# Varying a nanobody against a DUF86 domain-containing protein

The target is a DUF86 domain-containing protein from Myceligenerans sp. TRM 65318.

Target sequence: MTDIRQALTEKYGERTVTSLDDFLEHTGMAARLVAVGRDRFFADEFVMLAAEAVAIRLGESINRMDKNFLGDHGHLGLRPILSARHVIAHGYDIIDHEVLWDAYTNDLPPIASAVRRLLDVPEPESATAATLPTS

Starting nanobody: DVQLVESGGGVVQPGGSLRLSCVASGYDVSDAVHGWYRQAPGKEREKVAHIRFSGRTDYADSAKGRFTISRDESKNTVYLQMNSLRPEDTAAYYCRAASFFGISTYWGQGTLVTVSS

Folding the sequences together gives this model.
Amino acid sequence: MTDIRQALTEKYGERTVTSLDDFLEHTGMAARLVAVGRDRFFADEFVMLAAEAVAIRLGESINRMDKNFLGDHGHLGLRPILSARHVIAHGYDIIDHEVLWDAYTNDLPPIASAVRRLLDVPEPESATAATLPTS
Amino acid sequence: DVQLVESGGGVVQPGGSLRLSCVASGYDVSDAVHGWYRQAPGKEREKVAHIRFSGRTDYADSAKGRFTISRDESKNTVYLQMNSLRPEDTAAYYCRAASFFGISTYWGQGTLVTVSS
């Protein structure tokens, strides 16, 4: 039986494991935010503010992880998220909402799946079979 | 001090090829999503191709099969290889870099591509 959480705690500390859990929780929030559909994501001010807040919290969760964990697990793809918080900005600007939508729909899901596999956590219930409306 | 400098544009006959280059400085190209966009006179700027953090690529329908985006991490450069060019491809082409989630975005100044007889 996997006790992967215990092994990760012993090697990298409890803070890293808690941060991985926080990361997955916020990826779940990101998924729900884009599930409202593109039109509402861009038109609803509160959905967009939540999406921006979730993006910041995703970066913060990675920043709290042990540096050796991040180095040993580069295959998870977490580094670009951490780097986004760090240095590329040279003046505060408004988050580009098209890029945010694209990140939540195309880039973040594979990373979340890789983290779930690491923690031996099941994927969220599948919604891959979208039912077309009857015409 | 992020900077993107495009080059490789020019005049070419239909059916010809061009390779656009976008030299990045101030960051590693693997830490950003890159894209090529284009804007023809009187039209809105549109996506042509993206390359993701993992190296995975996607393309607009108009570019599929003819254009290839790639990056060379040793030269910190992103390319757009454009084959089988058509007059409809005439536009200013822009390189874009975006950090994860779009917290920071950058544009180059553009390079002009003209496809005409």

The site is largely helical. The nanobody's CDR3 loop sets Phe100 and Phe101 against a hydrophobic patch that includes target Leu58, Ile81 and Ala103, bordered by the target's acidic Asp96, Asp102 and Asp107.

All structures and binding effects here are computed, and none has been tested by experiment. Numbering is sequential along each chain, and mutations are always in the nanobody.

## Variant 1

Mutating Ser99 to Ile, Phe101 to Leu and Ser104 to Trp is predicted to impair binding. The serines make little or no contact, whereas Phe101 rests against target Ala55, Leu58, Ile81, Leu100, Ala103 and Tyr104. Leucine may underfill that pocket, but the variant cannot be placed reliably, and the enlarged side chains could also matter.

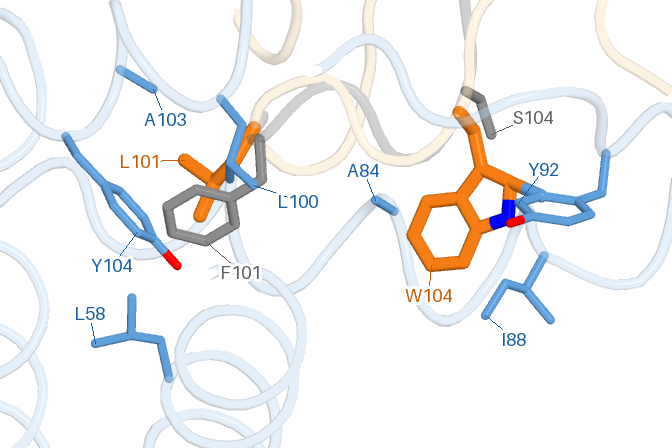
Phe101 to Leu and Ser104 to Trp near target Leu58, Ile88 and Tyr104, with old side chains gray, new ones orange and target residues blue. These views use one predicted model apiece and draw its polar contacts as dashes; the discussion ignores those that don't recur across predictions.

## Variant 2

Phe53 to Arg, Phe100 to Met and Ile103 to Asp give a poorer predicted binder. Originally, both rings touch target Pro80 and Asp107, and Ile103 meets target Ala84 and Ile95. The new binding mode is uncertain, but exchanging hydrophobic side chains for charged or flexible ones plausibly weakens packing.

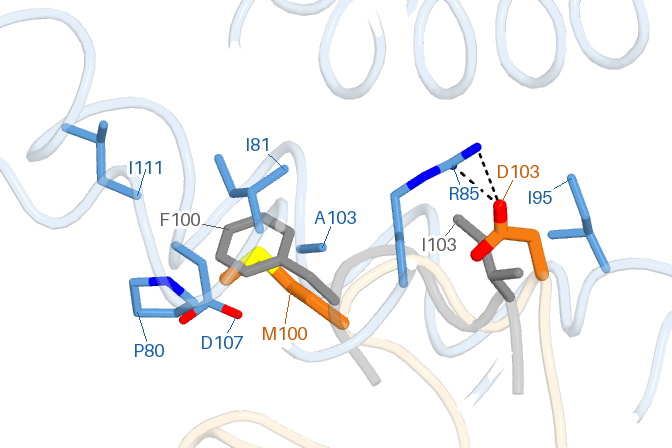
Phe100 to Met and Ile103 to Asp, with target Pro80, Ile81 and Ile95.

## Variant 3

Ser30 to Gly leaves predicted binding about the same. A hydrogen bond from CDR1 to target Arg79 gives way to a glancing contact with target Pro80, suggesting that the bond contributes little. The starting design is kept.

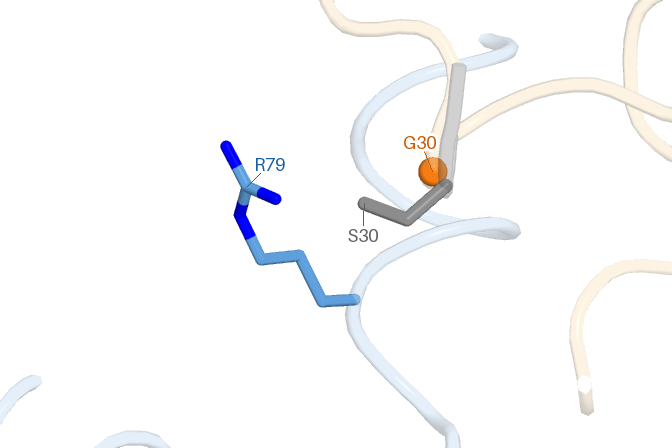
Ser30 to Gly beside target Arg79.

## Variant 4

Arg56 to Asp with Gly102 to Ile brings a large predicted loss. Arg56 only grazes the target, while Gly102 forms a backbone hydrogen bond with target Asp96. No dependable pose emerges. Isoleucine might crowd that backbone pairing, and aspartate might be repelled by the acidic border.

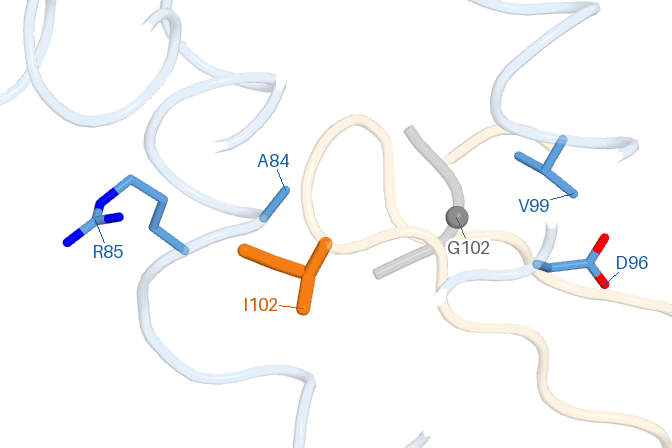
Gly102 to Ile, laid onto the earlier pose near target Arg85, Asp96 and Val99.

## Variant 5

With Ser99 to Gly and Phe101 to Leu, the nanobody is predicted to bind worse. Ser99 only brushes target Ala84 and Val99, and the new contacts are unresolved. As in variant 1, losing the well-packed ring is a likely cause, though neither variant isolates it.

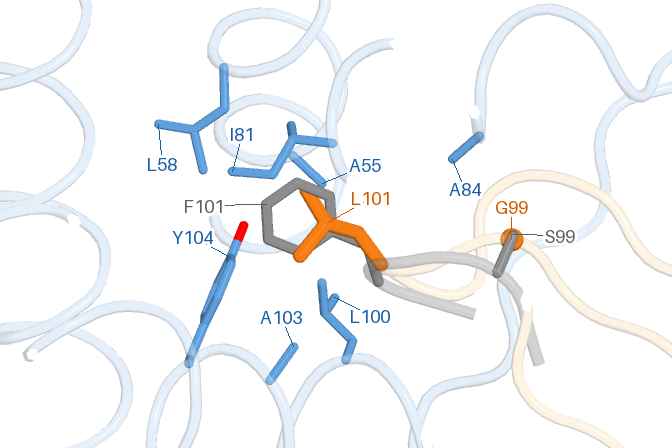
Phe101 to Leu and Ser99 to Gly, with target Leu58, Ala84 and Tyr104.

## Variant 6

Combining Ser30 to Gly, Arg52 to Gln and Ser104 to Gly yields a large predicted gain. In CDR2, Gln52 replaces arginine's salt bridges to target Asp102 and Asp107 with hydrogen bonds. Position 104, previously without a steady partner, gains a backbone hydrogen bond to target Ile94, while position 30 loses its bond to target Arg79.

The nanobody also shifts. Its Val33, Tyr37 and Lys47 reach target Val99, Asp96 and Glu98, respectively, as its Phe53 leaves target Asp107 and its Ala98 leaves target Val99. Since Ser30 to Gly alone is neutral, the shorter glutamine, the flexible Gly104 or both probably permit this new fit. All three mutations carry forward.

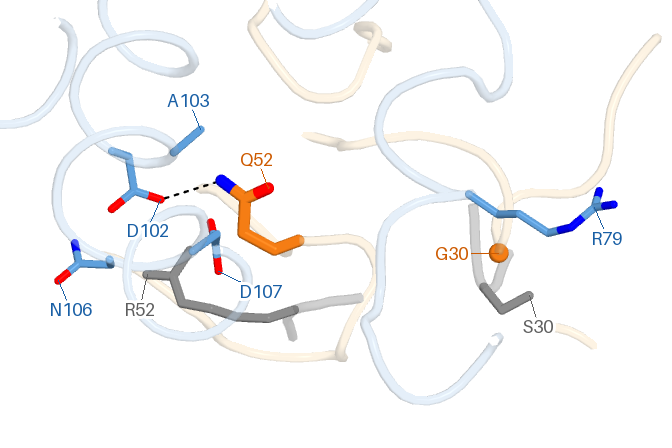
Arg52 to Gln and Ser30 to Gly, with target Arg79, Asp102 and Asp107.

## Variant 7

Gly104 to Leu and Thr105 to Val are predicted to impair binding severely. In the best design so far, Gly104 bonds to target Ile94 and Thr105 lies against target Ile94 and Asp96. The variant's placement is unclear, but added bulk or the missing hydroxyl could disturb this close approach.

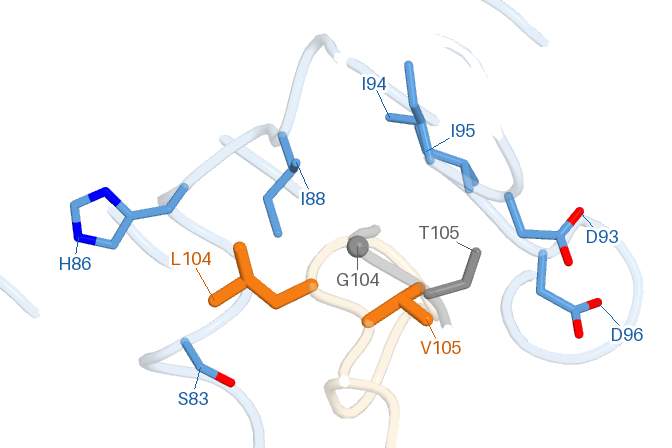
Gly104 to Leu and Thr105 to Val near target Ile88, Ile94 and Asp96.

## Variant 8

Gln52 to Arg with Gly104 to Ala makes a much poorer predicted binder. The salt bridges return, but the backbone bond to target Ile94 disappears. The pose shifts, and nanobody Val33, Tyr37 and Lys47 lose their recently gained contacts. Salt bridges thus seem less valuable here than the overall fit, although either mutation could drive the shift.

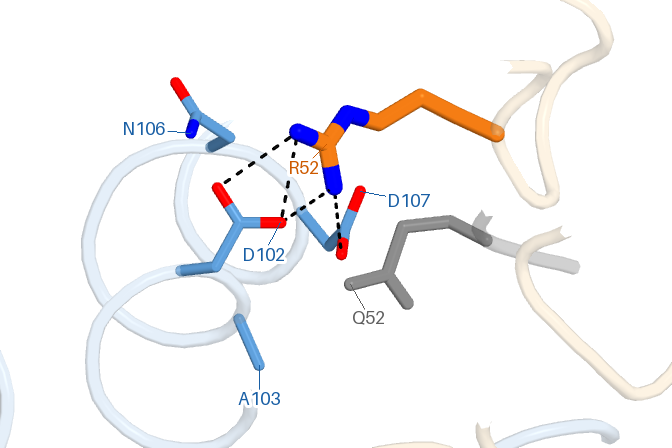
Gln52 to Arg beside target Asp102, Asn106 and Asp107.

## Variant 9

His50 to Arg and Phe100 to Glu produce a predicted loss. Arg50 only skims target Glu98 and Val99, where histidine packs. Glu100 keeps contact with target Ile81, gives up target Pro80 and Ala103, and puts a negative charge near target Asp107, probably causing repulsion. The nanobody's framework residues Tyr37 and Lys47 also lose their partners.

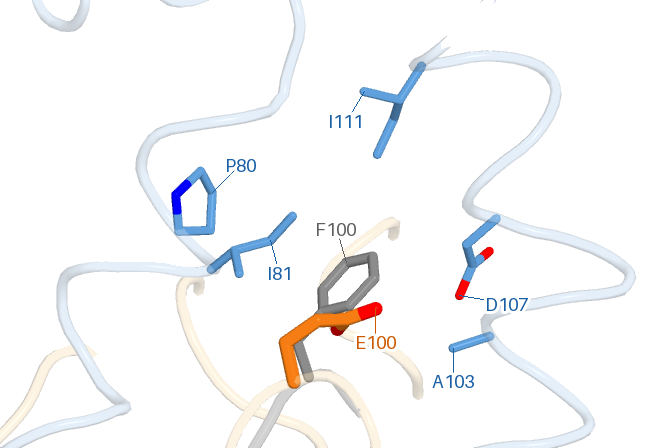
Phe100 to Glu among target Pro80, Ile81, Ala103 and Asp107.

## Variant 10

The variant carrying Phe53 to Leu and Phe100 to Arg is predicted to bind far worse. Both original rings lie against target Pro80, and their replacements cannot be located with confidence. Although arginine could complement target Asp107, every replacement of Phe100 so far accompanies a loss, suggesting that its neighbors prefer a nonpolar ring.

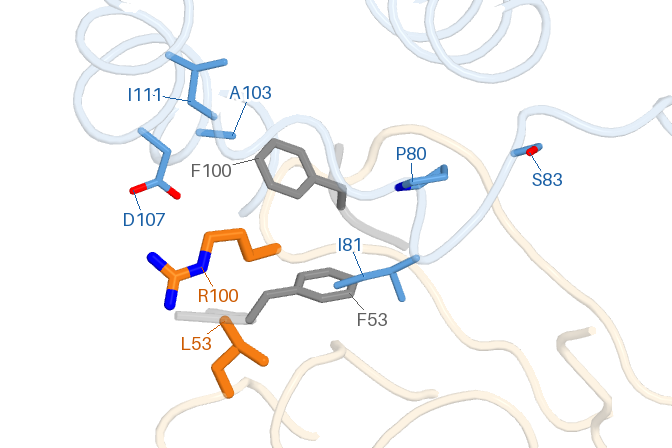
Phe100 to Arg and Phe53 to Leu, with target Pro80, Ser83 and Asp107.

## Variant 11

Phe53 to His is predicted to improve binding. Histidine keeps the contact with target Pro80 and drops the one with target Ser83. The contacts do not explain the gain, though a smaller, more polar ring may suit the edge of the patch. This becomes the best design so far.

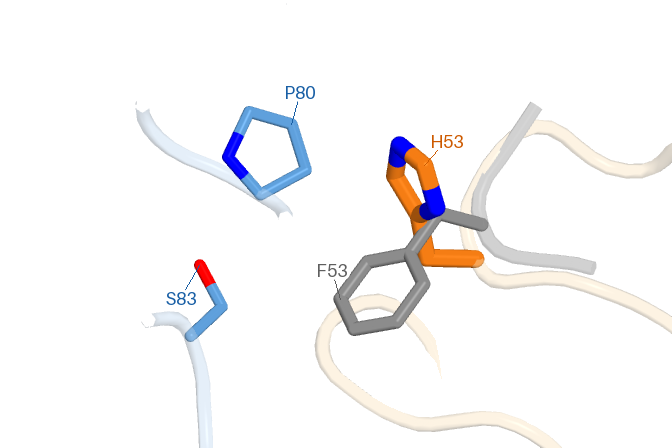
Phe53 to His beside target Pro80 and Ser83.

## Variant 12

Gly104 to Ser and Thr105 to Ser give a better predicted binder. The backbone bond to target Ile94 passes from position 104 to Ser105, whose hydroxyl also bonds to that residue's backbone, replacing threonine's contact with target Asp96. Ser104 settles against target Ile88 and Ala89, so glycine is evidently dispensable in this setting.

Nanobody Phe101 adds a backbone bond to target Leu100, while nanobody Ile103 and Tyr106 release target Ile95 and Ile88. The added hydrogen bonding may outweigh that lost packing. Both mutations are kept.

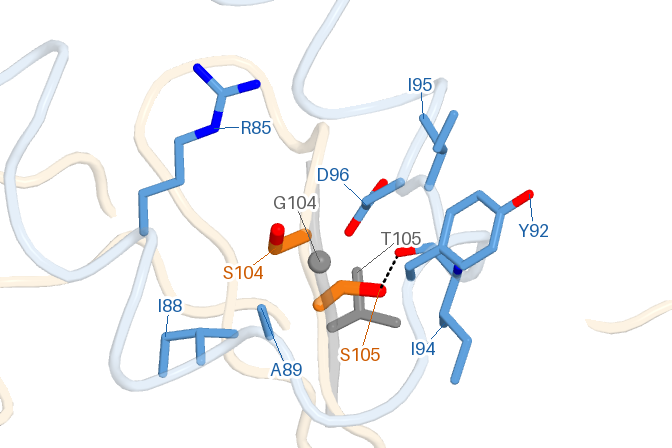
Thr105 to Ser and Gly104 to Ser near target Ile88, Ala89 and Ile94.

## Variant 13

Gln52 to Leu plus Gly102 to Lys causes a large predicted loss, leaving no trustworthy pose. Leucine cannot reproduce glutamine's hydrogen bond to target Asp107. Lysine, like isoleucine in variant 4, may obstruct the backbone approach to target Asp96.

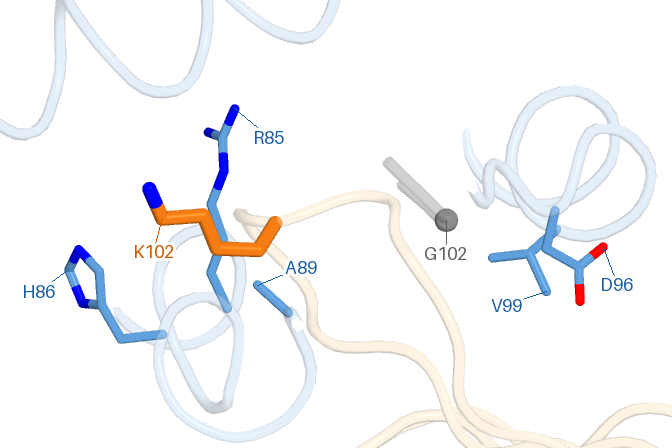
Gly102 to Lys, superimposed on the earlier pose near target Arg85, Asp96 and Val99.

## Variant 14

Phe101 to Val alone is predicted to impair binding greatly. The ring reaches target Ala55, Leu58, Ile81, Leu100, Ala103, Tyr104 and Leu108. Valine's own contacts are uncertain, but it is probably too short to span this pocket, consistent with the earlier leucine variants.

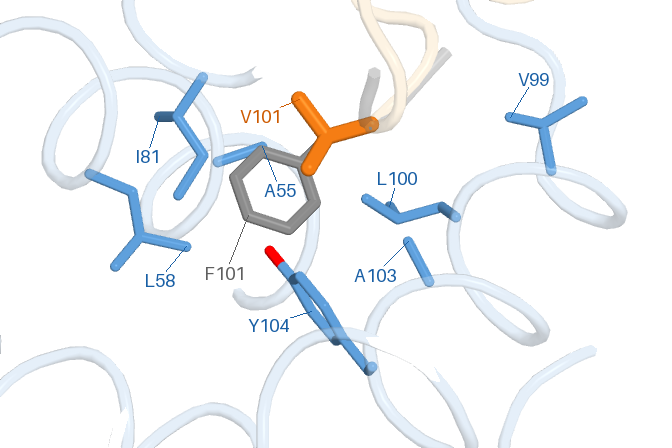
Phe101 to Val among target Leu58, Ile81, Leu100 and Tyr104.

## Variant 15

After Val33 to Asn and Arg56 to Ile, the nanobody is predicted to bind much worse. In the best design so far, Val33 touches target Val99 and Arg56 forms salt bridges with target Asp102 and Asp107. The variant finds no convincing placement, perhaps because it makes a hydrophobic contact polar and removes a complementary charge.

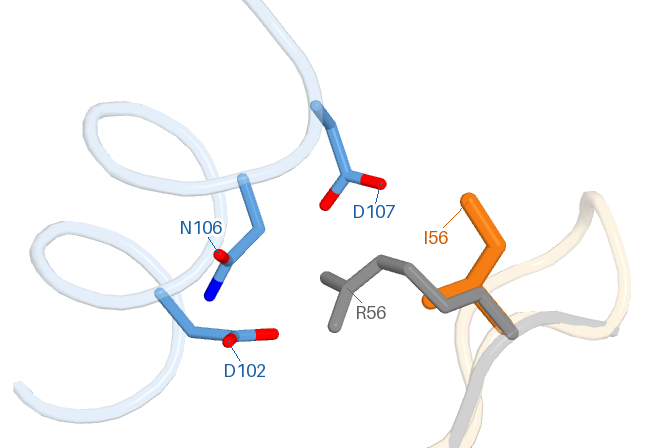
Arg56 to Ile, overlaid on the earlier pose beside target Asp102, Asn106 and Asp107.

## What this target wants

The best design overall is variant 12, predicted to bind far better than the start. It carries Ser30 to Gly, Arg52 to Gln, Phe53 to His and Thr105 to Ser, with position 104 back at serine.

Final nanobody: DVQLVESGGGVVQPGGSLRLSCVASGYDVGDAVHGWYRQAPGKEREKVAHIQHSGRTDYADSAKGRFTISRDESKNTVYLQMNSLRPEDTAAYYCRAASFFGISSYWGQGTLVTVSS

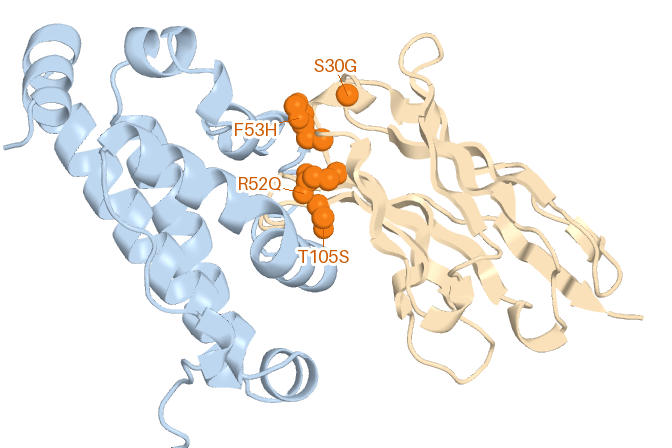
The final complex, with the target pale blue, the nanobody pale orange and side chains that differ from the start as orange spheres.

The predictions favor phenylalanine at nanobody positions 100 and 101 to fill the hydrophobic patch, with the most direct evidence at 101. They also favor small residues where CDR3 meets the target's backbone: Gly102 against target Asp96, and Ser104 with Ser105 near target Ile94.

Around this core, the preferred nanobody has a neutral Gln52 and a positive Arg56 facing the acidic border, a polar ring at 53, and a nonpolar Val33 against target Val99. The predictions argue against smaller aliphatic residues at 101, either charge at 100, and bulk at 102 or 104, though most of these lessons rest on mutations made in combination.